The target was the histidine biosynthesis bifunctional protein HisIE from Nocardioidaceae.

Target sequence: MGGPATSGHPGGRGGAGVTGGLDPAVAARLKHDAAGLVTVVVQDASSRAVRMVGWMDDEALERTLTTGLVTFWSRSRRTVWVKGETSGNRLLVREVRLDCDGDTVLVLADARGPTCHTGADSCFDGPPLDTTGEQG

Starting minibinder sequence: GPGLSPEERERREEEEERRELLRHNINRVKGHLKKGSEESLKRVKKIINFLKKQYSKEEIEEMVKELQ

Predicted complex (target, then binder):
Amino acid sequence: MGGPATSGHPGGRGGAGVTGGLDPAVAARLKHDAAGLVTVVVQDASSRAVRMVGWMDDEALERTLTTGLVTFWSRSRRTVWVKGETSGNRLLVREVRLDCDGDTVLVLADARGPTCHTGADSCFDGPPLDTTGEQG
Amino acid sequence: GPGLSPEERERREEEEERRELLRHNINRVKGHLKKGSEESLKRVKKIINFLKKQYSKEEIEEMVKELQ
């Protein structure tokens, strides 16, 4: 049965101007991992290059859908964060899709500036690992 | 001669980003209104409430007019 509803509210969550929870019908389509998270793949809306991968809880997804700014859950800081909140290199949401199992969210986004903290457009622009196969 | 200071350039960029987010979200609202499903209309209300907390009524109305 439900416990106390109000004590222990974490501070700082209302700073983005978003209130309300994720629609239960949407949440029911998600297959969260043990930590309550789904994987997120961000693709450039125009080039379709993968820009980065991250995680969302329900709050991060709701903020993404409402603000139009890609918002992740930081596993290390244990809080939501807006991509580019420090650098200004934000990702503007064009479209959000769920994969067939609901455990991964695909976001098509328009990037404003480099996505990776290294200054690269994508977090995957580093030199590839050696594979034994042909290039194609 | 010297151009804009780093601080002035940064301020202009922030103003451009703020205006672009408004434009982006007005366009998202228009798309949801075209779809017109119950879920899309609930999303419109949430987006508009977010915008009202970030922008003045006048800024929102001006952007709506510009995008017509």
């Amino acid at each position: 049965m439900g416990g106390p509803a109000t004590s222990g509210h974490p501070g700082g969550r209302g700073g983005a101007g978003v209130t309300g929870g994720l629609d239960p019908a949407v949440a029911a389509r998600l297959k969260h991992d043990a930590a309550g998270l789904v994987t997120v793949v961000v693709q450039d809306a125009s080039s379709r290059a993968v820009r980065m991968v991250g995680w969302m809880d329900d709050e991060a997804l709701e903020r993404t859908l409402t603000t139009g700014l890609v918002t992740f859950w930081s596993r290390s800081r244990r809080t939501v964060w807006v991509k580019g909140e420090t650098s200004g290199n934000r990702l503007l949401v064009r479209e959000v899709r769920l994969d067939c199992d609901g455990d991964t969210v695909l976001v098509l986004a328009d990037a404003r500036g480099p996505t990776c903290h290294t200054g690269a457009d994508s977090c995957f622009d580093g030199p590839p690992l050696d594979t034994t196969g042909e290039q194609g | 001669g010297p151009g804009l200071s780093p601080e002035e350039r940064e301020r202009r960029e922030e103003e451009e980003e703020r205006r672009e987010l408004l434009r982006h979200n007005i366009n998202r609202v228009k798309g949801h209104l075209k779809k017109g499903s119950e879920e899309s209309l609930k999303r419109v209300k949430k987006i508009i409430n977010f915008l009202k907390k970030q922008y003045s009524k006048e800024e929102i109305e001006e952007m709506v007019k510009e995008l017509q």

All structures and effects on binding are computed predictions, not measurements.

The first variant, Asn25→Glu + Phe50→His, was predicted to diminish binding greatly. In the starting design, Asn25 on the binder's first helix hydrogen-bonded to the backbone of target Thr67, while Phe50 on the second helix lay against target Thr66 and Thr67. The variant could not be placed reliably on the target. More polar side chains may have unsettled this shared patch, but neither replacement could be blamed individually. The starting design remained the template, the running best on which each variant was built.

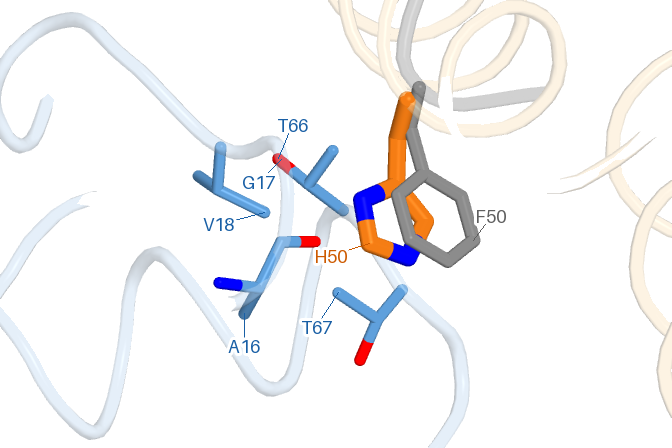
Phe50→His, with the variant laid onto the earlier pose near target Ala16, Gly17, Val18, Thr66 and Thr67; in the close-ups the old side chain is gray, the new one orange and the target's residues blue. Each close-up shows one of several predicted models, with close polar atoms joined by dashes; the text counts only contacts that most of the models share.

Lys42→Arg, in the second helix, left predicted binding essentially unchanged. The lysine had only grazed target Asp23, whereas the arginine formed a salt bridge with this loop residue. The added charge pair brought no evident benefit in this setting, and the replacement was not kept.

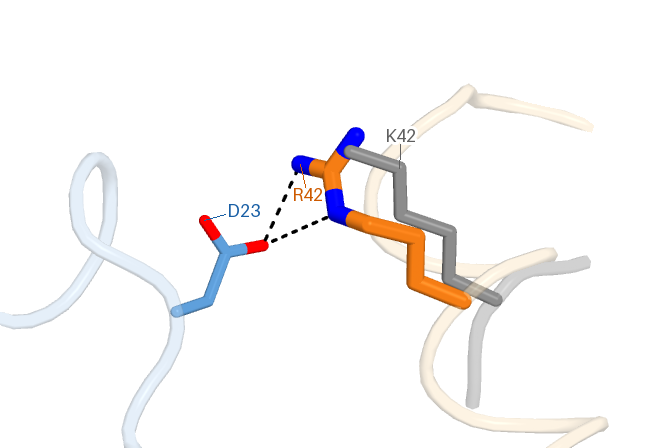
Lys42→Arg beside target Asp23.

With Arg43→Leu + Glu62→Ser, the modelled interface improved. Binder Arg43 had formed a salt bridge with target Glu62 and a hydrogen bond with Thr66, besides resting against Leu65. Leucine kept only the Leu65 contact, and binder Arg28 lost its hydrogen bond to the Thr66 backbone. The binder's own residue 62, in the third helix, made no lasting contact in either form. A nonpolar partner for target Leu65 may have been worth more than the polar bonds given up, although the two replacements were never separated. Both passed into the new template.

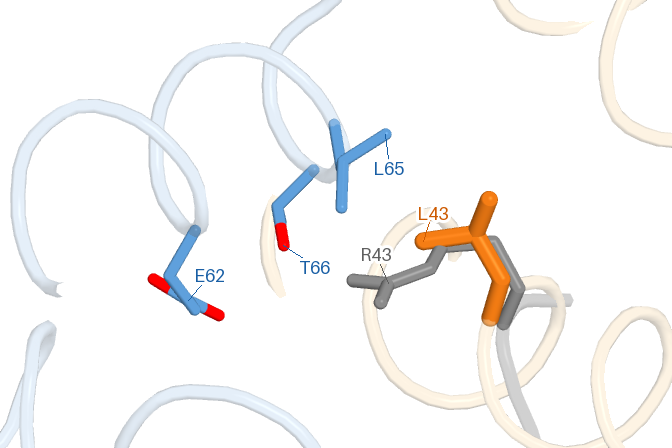
Arg43→Leu with target Glu62, Leu65 and Thr66.

Ile47→Leu was predicted to diminish binding sharply. The isoleucine, on the second helix, had sat against target Thr66, which leucine scarcely reached. Binder Arg28 regained its bond to the Thr66 backbone and binder Glu39 met target Val26, but these did not compensate. Since the two side chains are isomers that branch at different carbons, the site appeared to depend on shape as well as hydrophobicity.

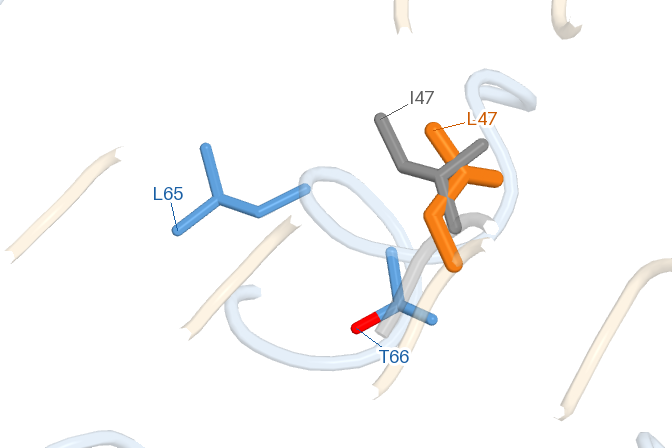
Ile47→Leu next to target Leu65 and Thr66.

The modelled interface also deteriorated severely with Arg28→Tyr, in the first helix. Tyrosine preserved the arginine's hydrogen bond to the backbone of target Leu65 and its contact with Gly68, and additionally reached Val93. Binder Leu43 also gained contact with target Thr66. Earlier in the first helix, however, Glu20 lost its packing against target Leu92 and Arg112, and Leu21 parted from target Leu69. The rigid ring may have been accommodated at the expense of the rest of the helix.

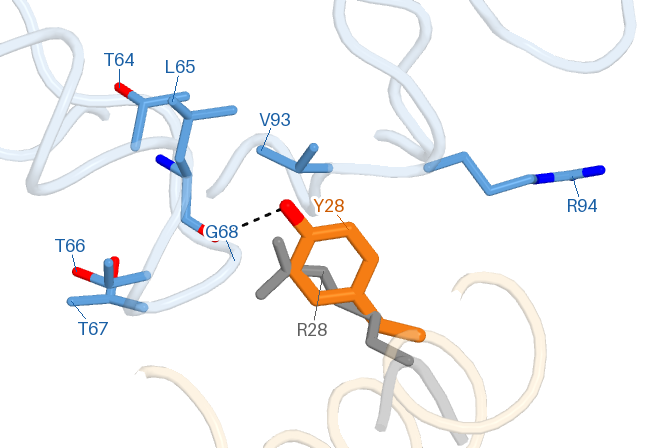
Arg28→Tyr among target residues Thr64 to Gly68, Val93 and Arg94.

Asn25→Ser was predicted to diminish binding. The shorter side chain gave up the hydrogen bond to the backbone of target Thr67, and the binder shifted. In the new pose, binder Glu17 paired with target Arg90, His24 touched target Gly68 and Arg28 bonded to the target's Thr66 backbone, while Glu20 left target Leu92 and Lys46 lost its salt bridge to target Glu62. This suggested that the asparagine helped fix the binder's position.

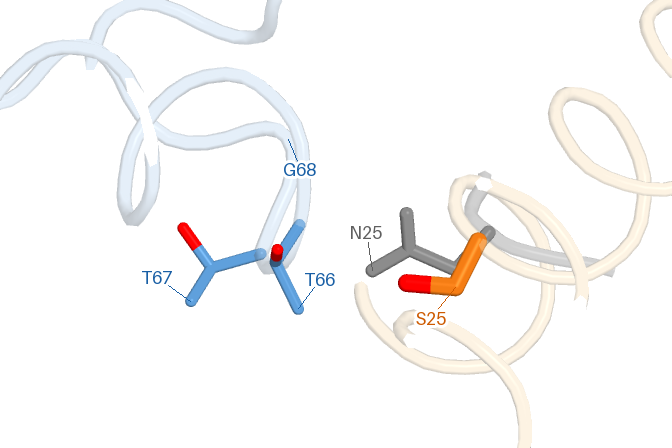
Asn25→Ser facing target Thr66, Thr67 and Gly68.

Under Ile47→Trp the modelled interface deteriorated drastically. Where isoleucine had fitted against target Thr66, the indole ring was probably too large, although this could not be confirmed because no dependable pose emerged. Together with the leucine result, it pointed to a closely fitted site.

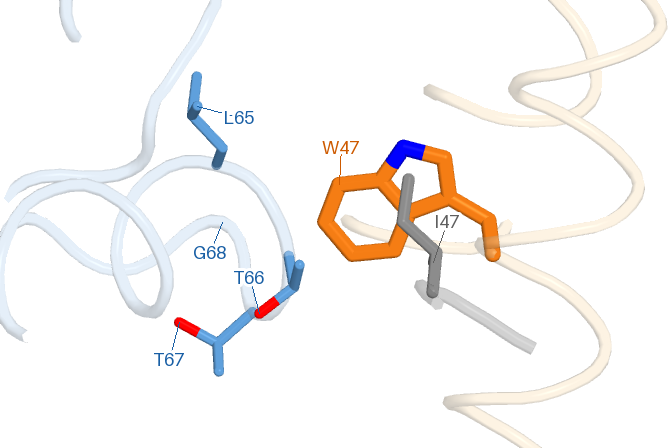
Ile47→Trp alongside target Leu65, Thr66, Thr67 and Gly68.

A large drop in predicted binding followed Asn25→Gln. Glutamine retained the hydrogen bond to the backbone of target Thr67 and added one to that of Thr66. Binder Glu17 and Glu39 gained contacts with target Arg90 and Val26, respectively, but Glu20 no longer lay against target Leu92 and Arg112, and Lys53 left target Gly17. The same amide on a longer stalk apparently disturbed the neighbouring fit, so the extra hydrogen bond was no advantage.

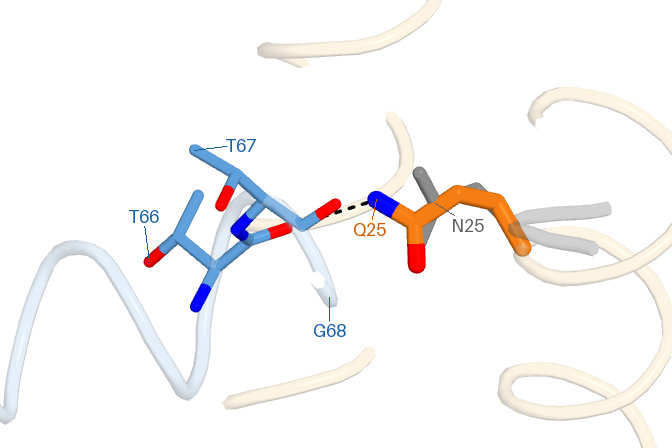
Asn25→Gln facing target Thr66, Thr67 and Gly68.

Lys42→Arg, now made on the template carrying Leu43 and Ser62, was predicted to boost binding. Here the lysine already formed a salt bridge with target Asp23, and arginine maintained it, while binder Lys53 lost contact with target Gly17. A guanidinium group can engage a carboxylate more extensively than an amine can, but the contacts did not explain why this replacement helped only in the newer background. Arg42 joined the template.

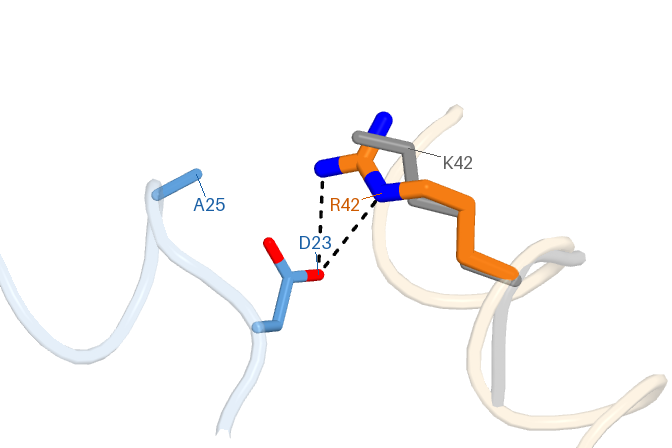
Lys42→Arg near target Asp23 and Ala25.

The modelled interface was about the same with Lys53→Arg. Lysine at this second-helix position had no persistent partner, whereas arginine lay against target Gly17 and hydrogen-bonded to its backbone and to Thr19. These residues belong to the target's glycine-rich N-terminal stretch, which may be too flexible to reward such contacts. The template kept its lysine.

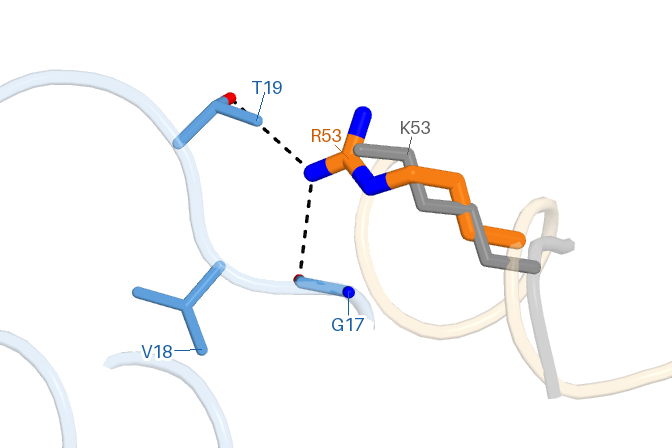
Lys53→Arg with target Gly17, Val18 and Thr19.

His24→Leu + Phe50→Asn made no appreciable difference to predicted binding. On the first helix, Leu24 stayed against target Leu92 but could not reproduce the histidine's hydrogen bond to the Val93 backbone in the same strand. Asn50 touched target Thr66 and Thr67, as phenylalanine had. Binder Glu17 took over from Glu20 at target Arg112 and also paired with Arg90, while binder Arg28 lost contact with target Gly68. Both positions thus seemed to have some latitude, though opposing effects could have cancelled. Neither replacement was adopted.

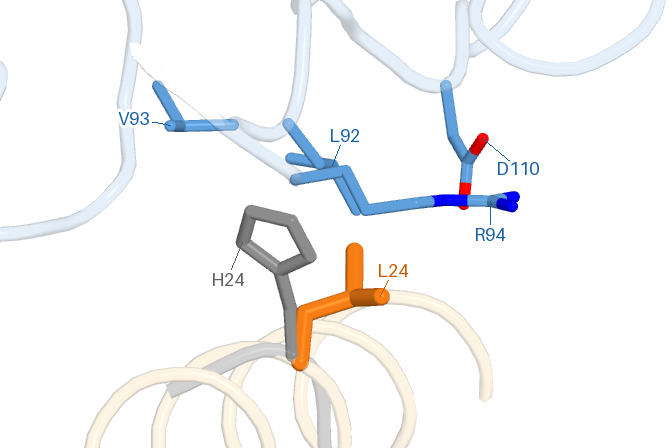
His24→Leu, with the old binder laid onto the new pose, near target Leu92, Val93, Arg94 and Asp110.

Leu21→Met + Asn25→Gly caused the modelled interface to deteriorate markedly. Binder residue 21 moved from target Leu69 to Leu92, and glycine, having no side chain, abandoned the bond to target Thr67. Binder His24 made new contacts with target Gly68 and Val93, and Arg28 bonded to the target's Thr66 backbone, but Glu20 lost its packing against target Leu92 and Arg112. The result agreed with the earlier sensitivity of position 25, although methionine's share was unknown.

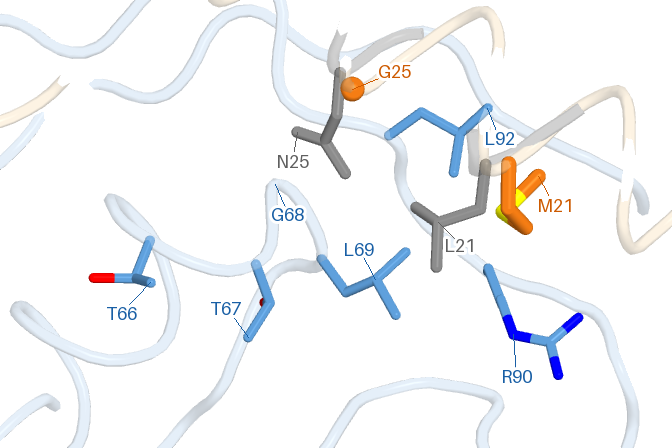
Leu21→Met + Asn25→Gly with target Thr66 to Leu69, Arg90 and Leu92.

Arg28→Tyr, repeated on the template containing Arg42, was again predicted to diminish binding greatly. As before, tyrosine held on to target Leu65 and Gly68 and extended to Val93, while binder Glu20 and Leu21 came away from target Leu92 and Leu69. A new salt bridge between binder Glu17 and target Arg90 did not make up the loss. The recurrence supported the inference that the ring interfered with the seating of the first helix.

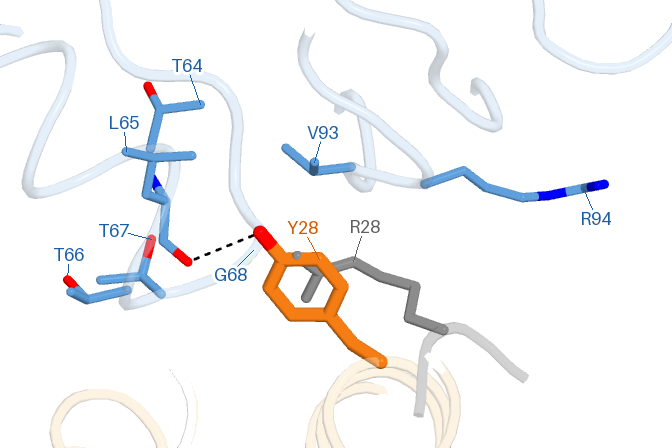
Arg28→Tyr among target residues Thr64 to Gly68, Val93 and Arg94.

Predicted binding held roughly steady with Glu39→Ser, near the start of the second helix. The glutamate had formed a salt bridge with target Arg29, and serine found no regular partner. That charge pair therefore seemed to contribute little, as is common for solvent-exposed salt bridges. The template stayed as it was.

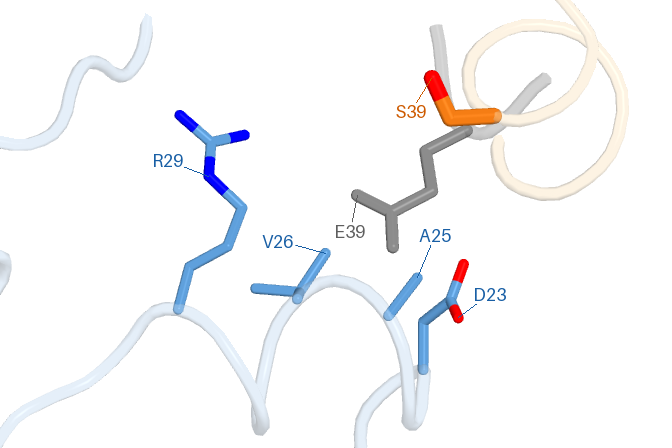
Glu39→Ser near target Asp23, Ala25, Val26 and Arg29.

The modelled interface deteriorated with Arg42→His. The salt bridge to target Asp23 gave way to a marginal contact. Histidine is shorter than arginine or lysine and mostly uncharged at neutral pH, so it probably lacked both the reach and the charge that this aspartate favored.

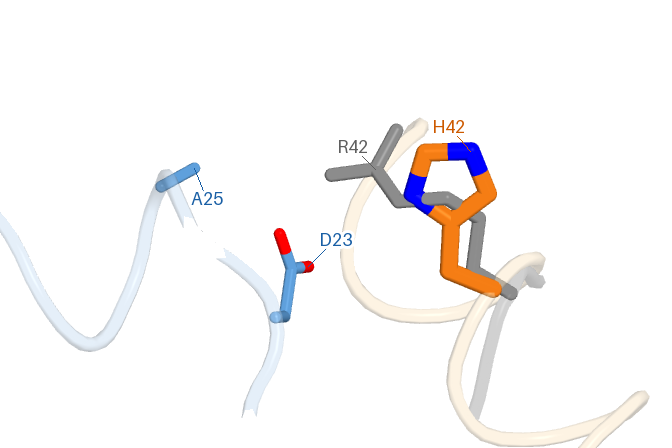
Arg42→His near target Asp23 and Ala25.

Glu39→Leu was predicted to boost binding. Leucine gave up the salt bridge to target Arg29 and settled against Asp23 and the helical residue Val26. Since serine had removed the same salt bridge without benefit, the gain most likely came from the new packing, with valine offering a suitably nonpolar surface. Leu39 was carried into the template.

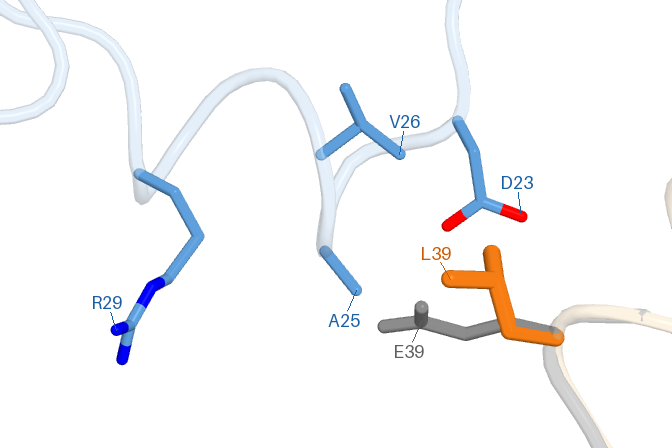
Glu39→Leu near target Asp23, Ala25, Val26 and Arg29.

With Lys57→Pro, the modelled interface deteriorated. Neither side chain at this third-helix position engaged the target consistently, so the contacts offered no explanation. Proline restricts the backbone and may have altered the binder's own fold. It was not retained.

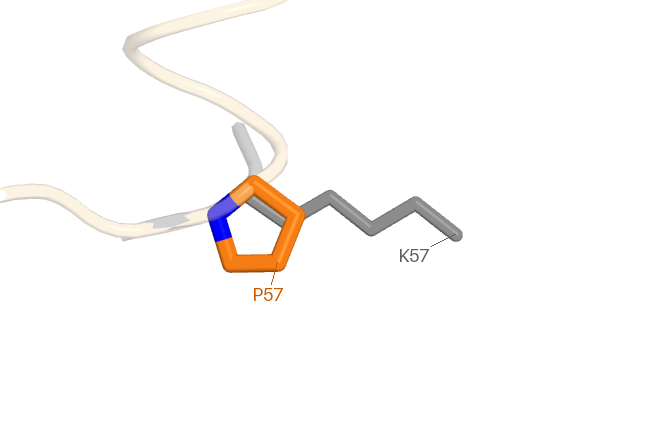
Lys57→Pro, with no target residue close enough to be drawn.

Glu38→Gly + Lys53→Arg was predicted to diminish binding. Neither second-helix position had a lasting target contact before or after, and the arginine did not recover its earlier bonds to target Gly17 and Thr19. Because Lys53→Arg alone had been neutral, suspicion fell on glycine, which tends to destabilize helices. That earlier test used a different template, however, so the attribution remained tentative.

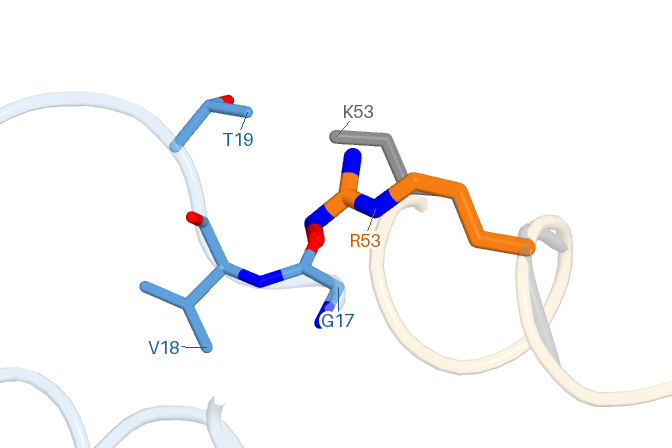
Lys53→Arg, with the old binder laid onto the new pose, near target Gly17, Val18 and Thr19.

The best design overall carried Glu39→Leu + Lys42→Arg + Arg43→Leu + Glu62→Ser. Its interface was modelled with confidence, and its predicted binding was far better than that of the starting design.

Final sequence: GPGLSPEERERREEEEERRELLRHNINRVKGHLKKGSELSLRLVKKIINFLKKQYSKEEIESMVKELQ

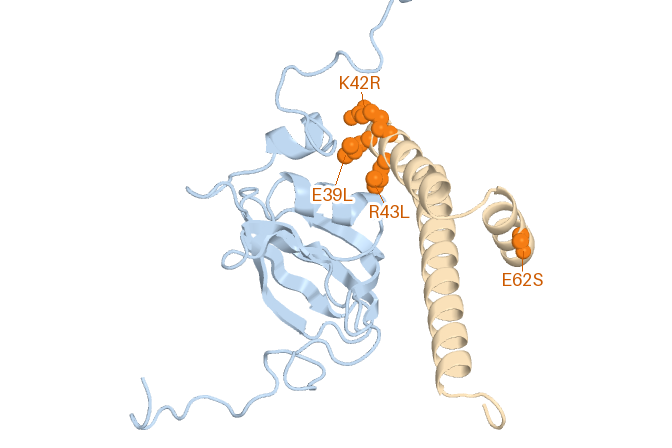
The whole final complex, with the target in pale blue, the binder in pale orange and the side chains that differ from the start as orange spheres.

Taken together, the predictions favored a binder that fitted closely around target Leu65 to Leu69. The most demanding binder positions were 25, where asparagine reached the Thr67 backbone and both shorter and longer side chains fared worse; 47, where isoleucine suited Thr66 and neither leucine nor tryptophan could substitute; and 28, where flexible arginine was much preferred to tyrosine. On the first helix, Glu20 met target Leu92 and Arg112, and Leu21 met target Leu69, and loss of their packing often accompanied poor predictions. His24, against target Leu92 and Val93, and Phe50, against target Thr66 and Thr67, also contributed contacts but could be replaced together by leucine and asparagine.

Along the second helix, where Lys46 bonded to the backbone of target Gly21, the predictions favored leucine at 39 against target Val26 and a long, positively charged side chain at 42, preferably arginine, opposite target Asp23. Leucine at 43 against target Leu65 was also favored, though it was tested only together with Ser62. The predictions disfavored bulky rings at 28 and 47, histidine at 42, proline at 57 and possibly glycine at 38. They gave little reward for bonds to the target's N-terminal stretch around Gly17 or for the salt bridge to its Arg29, and none for new contacts won by disturbing the fit of the first helix.